Side-chain swaps in a nanobody against an NAD-dependent protein deacylase

The surface that the nanobody covered on its target, an NAD-dependent protein deacylase, combined a largely hydrophobic helical face with loops offering aromatic side chains and exposed backbone. All structures, and all effects of a swap on binding, were computed rather than measured.

Target sequence: MNDHVADRLASTKFLLVITGAGISAESGIPTFRGNEGLWKNYRAEELATPQAFARDPETVWKWYDWRRGIIGKAEPNAGHLAIKELEDLFDNFLLITQNVDGLHGRTGIRNMVEIHGNLWRVRCTQEGTTSMLMDVPLRSVPPKCECGALLRPDVVWFGESIPTLALESAFRVIEQCDTLIVVGTSGVVYPVASFPQTVKNNGGFVIEVNVEPTPISSVADASLYGNSGDILPMLVKWLRQKRQET

Starting nanobody: QVQLQESGGGLVQAGGSLRVSCAASGRTFPFKVMAWFRQAPGKEREFLAAMIYKLAPVYGDSVRGRFTISRDYAKNSVDLQLDGLRPEDTAVYYCAATDRFSMGLEPGDFDYWGQGTQVTVSS

Folding the sequences together gives this model.
Amino acid sequence: MNDHVADRLASTKFLLVITGAGISAESGIPTFRGNEGLWKNYRAEELATPQAFARDPETVWKWYDWRRGIIGKAEPNAGHLAIKELEDLFDNFLLITQNVDGLHGRTGIRNMVEIHGNLWRVRCTQEGTTSMLMDVPLRSVPPKCECGALLRPDVVWFGESIPTLALESAFRVIEQCDTLIVVGTSGVVYPVASFPQTVKNNGGFVIEVNVEPTPISSVADASLYGNSGDILPMLVKWLRQKRQET
Amino acid sequence: QVQLQESGGGLVQAGGSLRVSCAASGRTFPFKVMAWFRQAPGKEREFLAAMIYKLAPVYGDSVRGRFTISRDYAKNSVDLQLDGLRPEDTAVYYCAATDRFSMGLEPGDFDYWGQGTQVTVSS
């Protein structure tokens, strides 16, 4: 047991957890970026834009249909479950996830912000209304609203604004949290990439959980290298043991 | 009209320092994001640094440790302190701003741009 990490967790009043693609990779979901994420020789950065959707909505939706097929076969892993358990162990808790796969929600977690949206939710490009679309595969591509307009995935694309309500919740917690656990992200997507240093500047304790060192390693007060499905349950065990000692 | 105006560019010897400033006018509230980019002749604009509302400063890899961004909210301005300058830092330095929070810090994520200030580093 790392006594320093366990002591800081046990004294924590407000826990913030941030997750990225790394936790979902353990459920068999590729990052959809870089070489692992190529689909028909497209990079994600070429397809996840409003310009790509405006130009060729069918191609963008075929890409999402492919992703939905992979995600639809996946299950939450021990890392996801451990984060739900952490929610139950703290009076003040928030999860911020960059993932759009919906796996965290399947654990029953309640205090969560999906800062980049959810690919199972669709938004009408004309009316702005949202609904859940769970078909795998999609019955029609591109799917359309009852009003006749195109539906789009209710996710944040490159070049789009992150919803105001999600940001307000995140900024409030960053000011108040005394411990941050960052899981499975290399810290390259903004504004979330700035959260670890911001929490540290505010006097908070930063724990990194990742399979390998990242730019976050230089900011973190502790880095725990390994799969999140191993490390996160271990952190829960350390916390419970420390709370029994006090 | 919202305007961004850079100043403080000039000629400096390698190893030297320079401070560039960007003043925003035409609005009463500070921008949520203010950033510095640079562009050398024939090259793409390169991200250097950003101040994001309520968050720690962000730096590009090529300048981390040498450049320092700071912000004066009362003056609605952002400065970039350029230390340890090298000839390859020669470029036009641009100020950019936006009130959007997006996933990237690319030129397309910024709605307002200054005219630029030339920084030239001699060997």
């Amino acid at each position: 047991m790392n006594d320093h990490v366990a002591d800081r967790l046990a004294s924590t009043k407000f826990l913030l957890v941030i997750t990225g693609a790394g936790i979902s990779a353990e459920s068999g979901i590729p990052t959809f970026r870089g070489n692992e994420g190529l689909w028909k020789n497209y990079r994600a950065e070429e397809l996840a834009t409003p310009q790509a959707f405006a130009r060729d909505p069918e191609t963008v939706w075929k890409w999402y249909d492919w992703r939905r097929g992979i995600i639809g076969k996946a299950e939450p892993n021990a890392g996801h479950l451990a984060i739900k358990e952490l929610e139950d162990l703290f009076d003040n808790f928030l999860l911020i996830t960059q993932n759009v796969d919906g796996l965290h929600g399947r654990t029953g977690i309640r205090n969560m912000v999906e800062i980049h949206g959810n690919l199972w939710r669709v938004r009408c490009t004309q009316e702005g209304t949202t609904s859940m679309l769970m078909d795998v595969p999609l019955r029609s591509v591109p799917p359309k609203c009852e009003c006749g307009a195109l539906l789009r995935p209710d996710v944040v694309w490159f070049g789009e604004s992150i919803p105001t309500l999600a940001l307000e919740s995140a900024f409030r917690v960053i000011e108040q949290c005394d411990t941050l656990i960052v899981v499975g992200t290399s810290g390259v997507v903004y504004p979330v990439a700035s959260f670890p240093q911001t929490v540290k500047n505010n006097g908070g304790f930063v724990i990194e959980v990742n399979v390998e060192p990242t730019p976050i390693s230089s900011v973190a007060d502790a880095s725990l290298y390994g799969n999140s499905g191993d490390i996160l349950p271990m952190l829960v065990k350390w916390l419970r043991q420390k709370r029994q000692e006090t | 009209q919202v305007q961004l105006q850079e100043s403080g560019g000039g000629l400096v010897q390698a190893g030297g320092s320079l401070r560039v400033s960007c003043a925003a006018s035409g609005r009463t509230f500070p921008f949520k994001v203010m950033a510095w980019f640079r562009q050398a002749p024939g090259k793409e604009r390169e991200f250097l640094a950003a101040m994001i509302y309520k968050l720690a400063p962000v730096y590009g890899d090529s300048v981390r440790g040498r450049f320092t961004i700071s912000r004066d909210y009362a003056k609605n301005s952002v400065d970039l302190q350029l230390d340890g300058l090298r000839p390859e830092d020669t470029a036009v330095y641009y100020c950019a701003a936006t009130d959007r929070f997006s996933m990237g810090l690319e030129p397309g994520d910024f709605d307002y741009w200054g005219q630029g200030t030339q920084v030239t580093v001699s060997s």

Residues were numbered sequentially along each chain, not by an antibody scheme. In the starting model, the binder's CDR2 lay against the helices: Leu55 sat among target Phe171, Pro191, Ser194, Phe195 and Thr198, and Lys54 formed a salt bridge with target Glu175. In CDR3, Phe101 and Met103 paired their backbones with those of target Ile162 and Tyr190, respectively. Binder Val58 and Leu105 also rested against Tyr190. This design served as the first running best.

1. The variant p.Phe29Ser/p.Ser102Gly was predicted to diminish binding greatly. Binder Phe29 in CDR1 had made no steady contact, while Ser102 in CDR3 had only grazed target Glu160, Ile162, Tyr190 and Pro191. The variant could not be placed reliably on the target. Glycine may have loosened CDR3, or loss of the ring may have unsettled CDR1, but the two effects could not be separated.

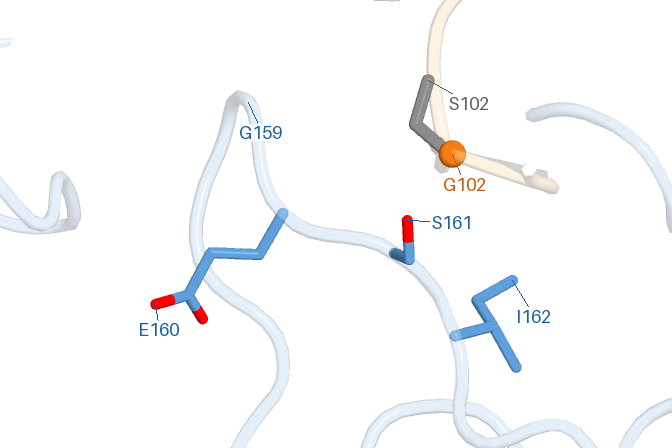
The p.Ser102Gly swap beside target Gly159, Glu160, Ser161 and Ile162, with the old side chain gray, the new residue orange and target residues blue. Throughout, dashed lines are the polar contacts of just the one model drawn; the text goes by what most predictions agree on, which may be fewer bonds.

2. The variant p.Ile52Leu/p.Met103Gln came out about level in the prediction and was not carried forward. Binder Met103 had nestled against target His116, Val156, Trp157, Phe158 and Val189. Glutamine gave up Trp157 and Phe158 but hydrogen-bonded to the Val156 backbone and kept the backbone pairing with Tyr190, so a polar bond may have offset lost packing. In CDR2, Leu52 brushed target Ser194 but no longer Tyr190, and elsewhere binder Phe101 gained contact with target Pro191.

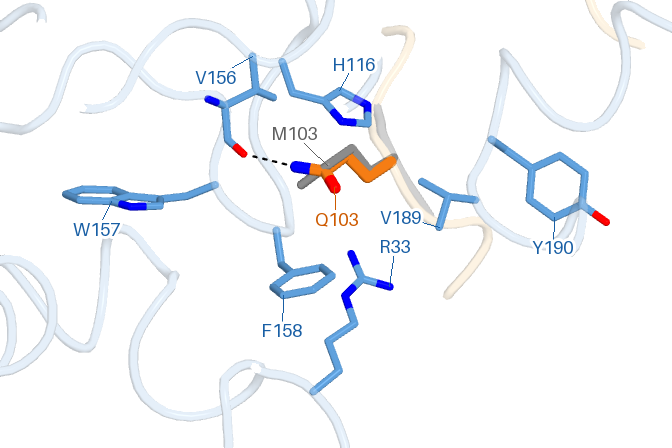
The p.Met103Gln swap among target His116, Val156, Trp157, Phe158, Val189 and Tyr190.

3. With p.Phe101Trp/p.Met103Lys, the modelled interface deteriorated sharply. Binder Trp101 retained the contacts with target Leu167 and Phe171, adding packing against Ile162 and a backbone hydrogen bond to Ser161. Binder Lys103, like glutamine before it, traded target Trp157 and Phe158 for a hydrogen bond to the Val156 backbone. These contacts did not explain so large a loss, and this variant alone could not assign it to either swap.

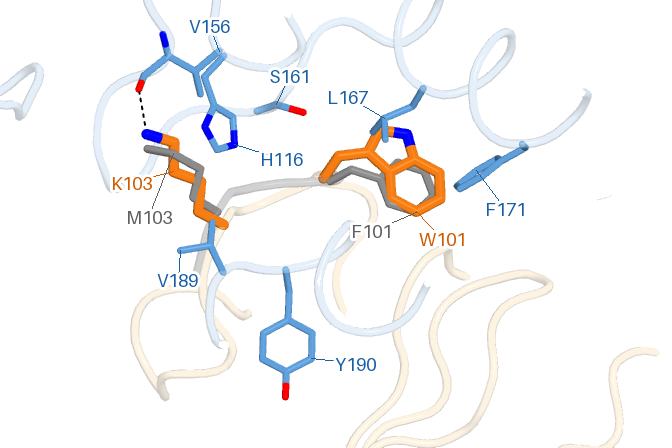
The p.Phe101Trp/p.Met103Lys swaps with target His116, Val156, Ser161, Leu167, Phe171 and Tyr190.

4. The variant p.Phe101Trp came out far behind the running best in the prediction. Binder Phe101 had fitted against target Leu167 and Phe171, whereas tryptophan left no dependable binding arrangement. The larger indole probably suited this hydrophobic site poorly, which could also have accounted for the preceding result.

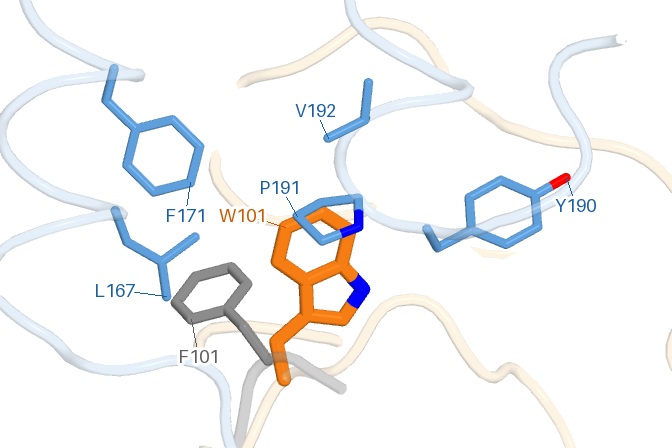
The p.Phe101Trp swap near target Leu167, Phe171, Tyr190, Pro191 and Val192.

5. The variant p.Ser102Ile was predicted to diminish binding severely. Serine had only skimmed the target loops, yet with isoleucine the nanobody's placement became uncertain. Because binder position 102 lay between two residues paired with the target backbone, a bulkier, β-branched side chain may have distorted that stretch.

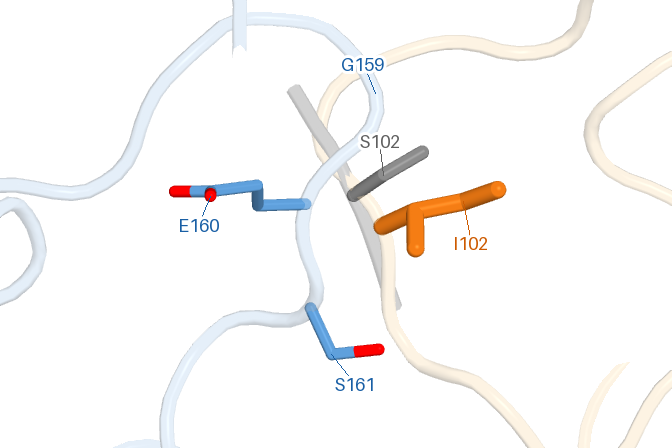
The p.Ser102Ile swap beside target Gly159, Glu160 and Ser161.

6. With p.Leu105Pro, the modelled interface deteriorated greatly. Leu105 in the binder's CDR3 had leaned on target Tyr190, and no trustworthy complex emerged after the swap. Proline restricts the backbone and lacks an amide hydrogen, so it may have reshaped the loop as well as offering less surface to the ring.

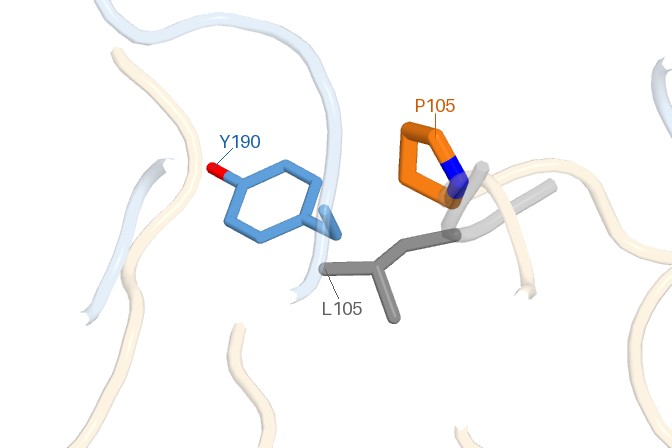
The p.Leu105Pro swap next to target Tyr190.

7. The variant p.Tyr53Met/p.Ser102Arg fell far behind in the prediction, leaving the starting design as the running best. Binder Tyr53 in CDR2 had lightly touched target Phe171, and Ser102 had made similarly faint contacts. The new complex was too uncertain to interpret. Nearby target Glu160 might have seemed a partner for arginine, but the result fitted a preference for serine here, although the swap at 53 may have contributed.

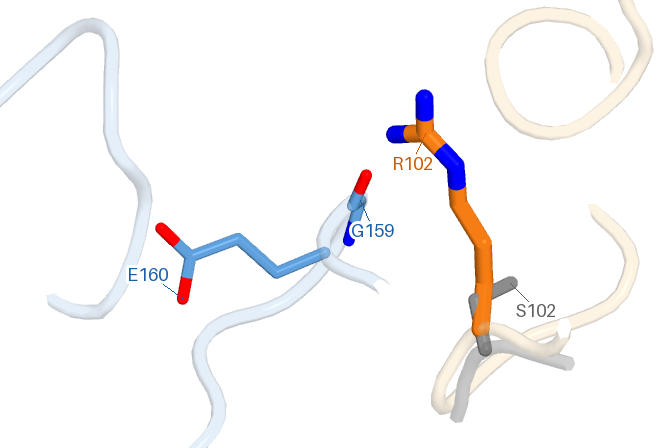
The p.Ser102Arg swap beside target Gly159 and Glu160.

8. The variant p.Leu105Phe/p.Asp109Phe was predicted to boost binding and became the running best. In CDR3, Phe105 maintained the contact with target Tyr190, and Phe109 settled against target Ser161, whereas aspartate had barely reached Gly159. Binder Ile52 now pressed on target Tyr190 and Pro191, and binder Tyr53 on Phe171. Binder Lys54 lost its contact with Phe171, and Arg100 its hydrogen bond to the target Gly159 backbone. Broader nonpolar packing plausibly outweighed these losses, though neither swap could be credited alone.

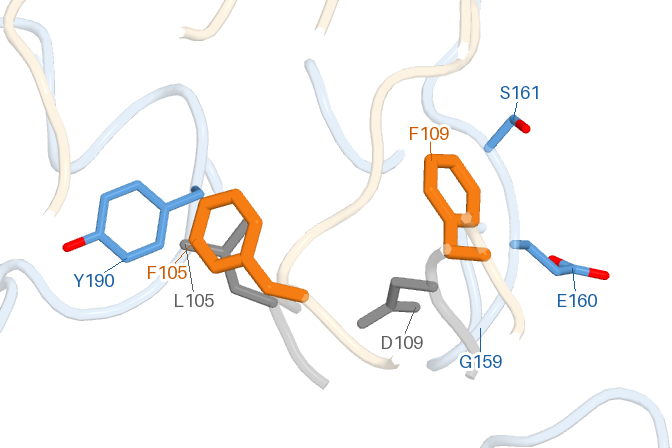
The p.Leu105Phe/p.Asp109Phe swaps with target Gly159, Glu160, Ser161 and Tyr190.

9. The variant p.Ser102Leu came out behind the new running best in the prediction. Leucine replaced serine's light contacts with packing against target Gly159 and Glu160, and binder Phe101 gained a backbone hydrogen bond to target Ser161. The added contact brought no benefit, perhaps because a large hydrophobic group suited this polar loop less well than a small hydroxyl-bearing one.

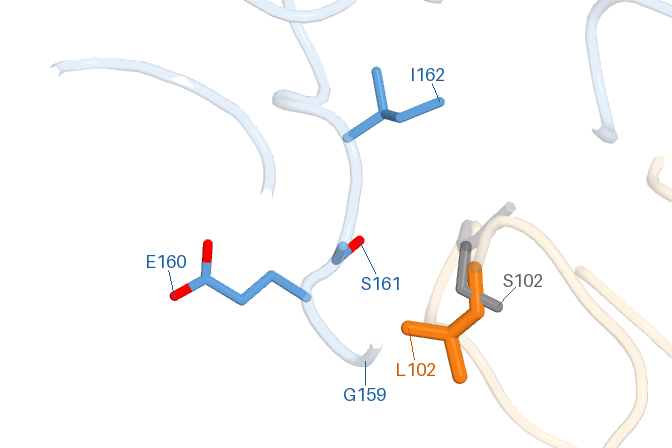
The p.Ser102Leu swap beside target Gly159, Glu160, Ser161 and Ile162.

10. With p.Ile52Phe/p.Phe105Leu, the modelled interface deteriorated steeply. Both binder positions kept their target partners: Tyr190 and Pro191 for 52, and Tyr190 for 105. Binder Tyr53 lost its packing against target Phe171, while binder Arg100 regained its bond to Gly159, Phe101 reached Pro191 and Phe109 reached Phe158. The contacts gave no clear explanation. A ring at 52 may have displaced CDR2, or restoring leucine may have undone part of the earlier gain.

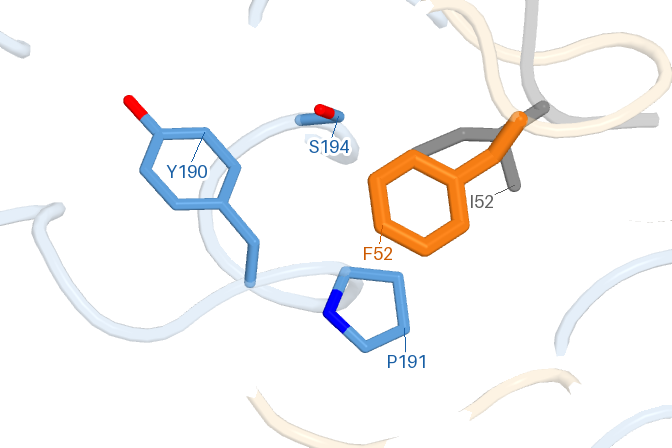
The p.Ile52Phe swap near target Tyr190, Pro191 and Ser194.

11. The variant p.Leu55Phe was predicted to diminish binding by a wide margin. Like leucine, binder Phe55 contacted target Phe171, Phe195 and Thr198, but it reached Ile174 at the expense of Pro191 and Ser194. The rigid, flat ring apparently matched this helical pocket less well than a branched aliphatic chain.

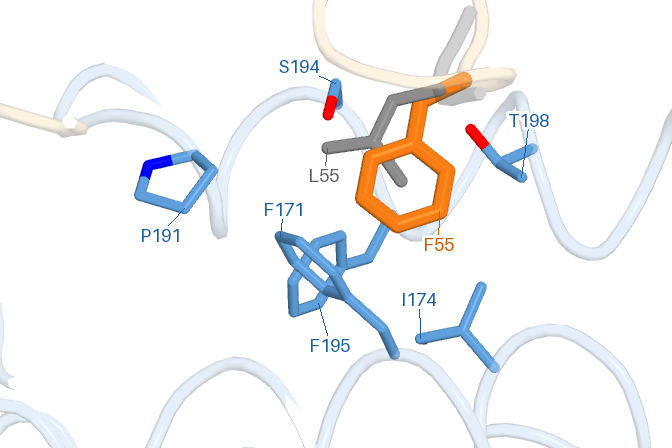
The p.Leu55Phe swap among target Phe171, Ile174, Pro191, Ser194, Phe195 and Thr198.

12. The variant p.Leu55Met came out behind in the prediction, though by less than phenylalanine had. Binder Met55 also gained target Ile174 and lost Pro191, but it retained Ser194. Together, the two swaps suggested that the pocket favored leucine's shape over hydrophobicity alone, and Leu55 stayed.

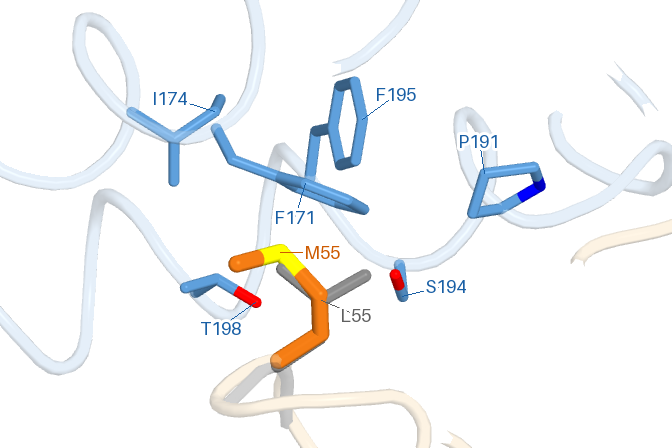
The p.Leu55Met swap among target Phe171, Ile174, Pro191, Ser194, Phe195 and Thr198.

13. With p.Met103Lys, predicted binding was essentially unchanged, and methionine was retained. Lysine kept target His116, Val156 and Val189 and the backbone pairing with Tyr190, exchanging Trp157 and Phe158 for a hydrogen bond to the Val156 backbone. Its long aliphatic stem probably stood in for methionine. Although obtained on a later design, this result further implicated tryptophan in variant 3.

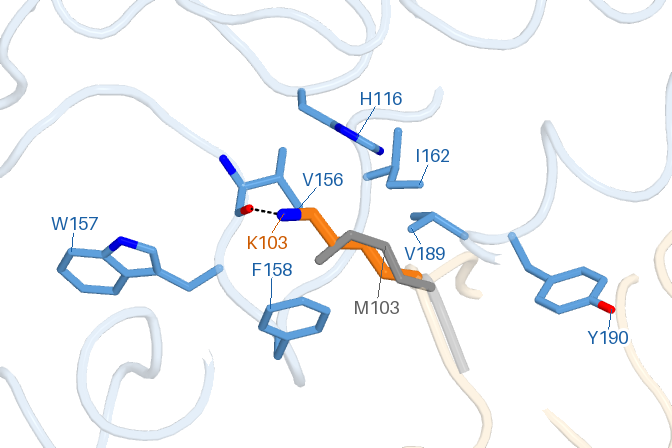
The p.Met103Lys swap among target His116, Val156, Trp157, Phe158, Val189 and Tyr190.

14. With p.Val58Ala, the modelled interface improved, and the swap was carried forward. Ala58 in the binder's CDR2 still lay against target Tyr190. Binder Ala56 gained a backbone hydrogen bond to target Ser194, while binder Ile52 lost its packing against Pro191. The smaller side chain may have let CDR2 settle closer to the helix.

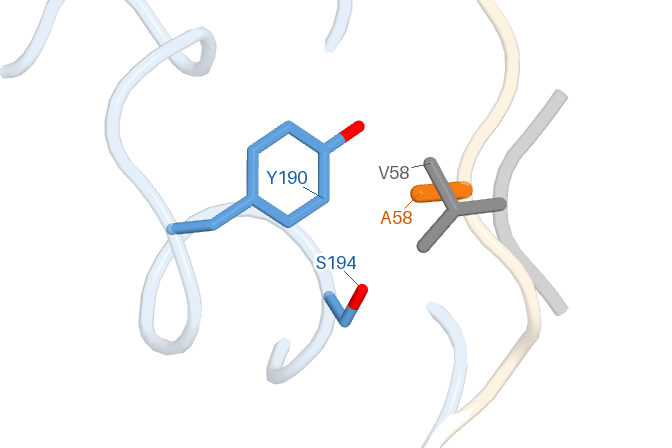
The p.Val58Ala swap beside target Tyr190 and Ser194.

The best design overall carried p.Val58Ala/p.Leu105Phe/p.Asp109Phe. It came out far ahead of the starting nanobody in the prediction, and its interface was modelled with confidence.

Final nanobody: QVQLQESGGGLVQAGGSLRVSCAASGRTFPFKVMAWFRQAPGKEREFLAAMIYKLAPAYGDSVRGRFTISRDYAKNSVDLQLDGLRPEDTAVYYCAATDRFSMGFEPGFFDYWGQGTQVTVSS

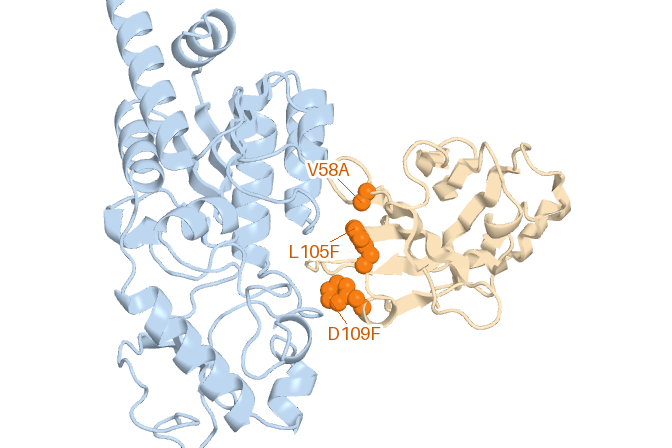
The whole final complex, with the target pale blue, the binder pale orange and the side chains that differ from the start as orange spheres.

On the target's helical face, the predictions favored closely fitted hydrophobic side chains: binder Leu55 against target Phe171 and Phe195, and binder Phe101 against Leu167 and Phe171, with the salt bridge from binder Lys54 to target Glu175 alongside. On the loops, the favored designs paired the backbone of binder positions 101 and 103 with target Ile162 and Tyr190. Serine was preferred between them, and position 103 accepted a long, flexible chain, whether methionine, lysine or, in a paired swap, glutamine. Around target Tyr190, the predictions favored a small alanine at binder position 58 and a phenylalanine at 105, the latter together with Phe109 against target Gly159 and Ser161. They argued against tryptophan at 101, bulkier residues at 102, proline at 105, and phenylalanine or methionine at 55, even where such swaps created new contacts.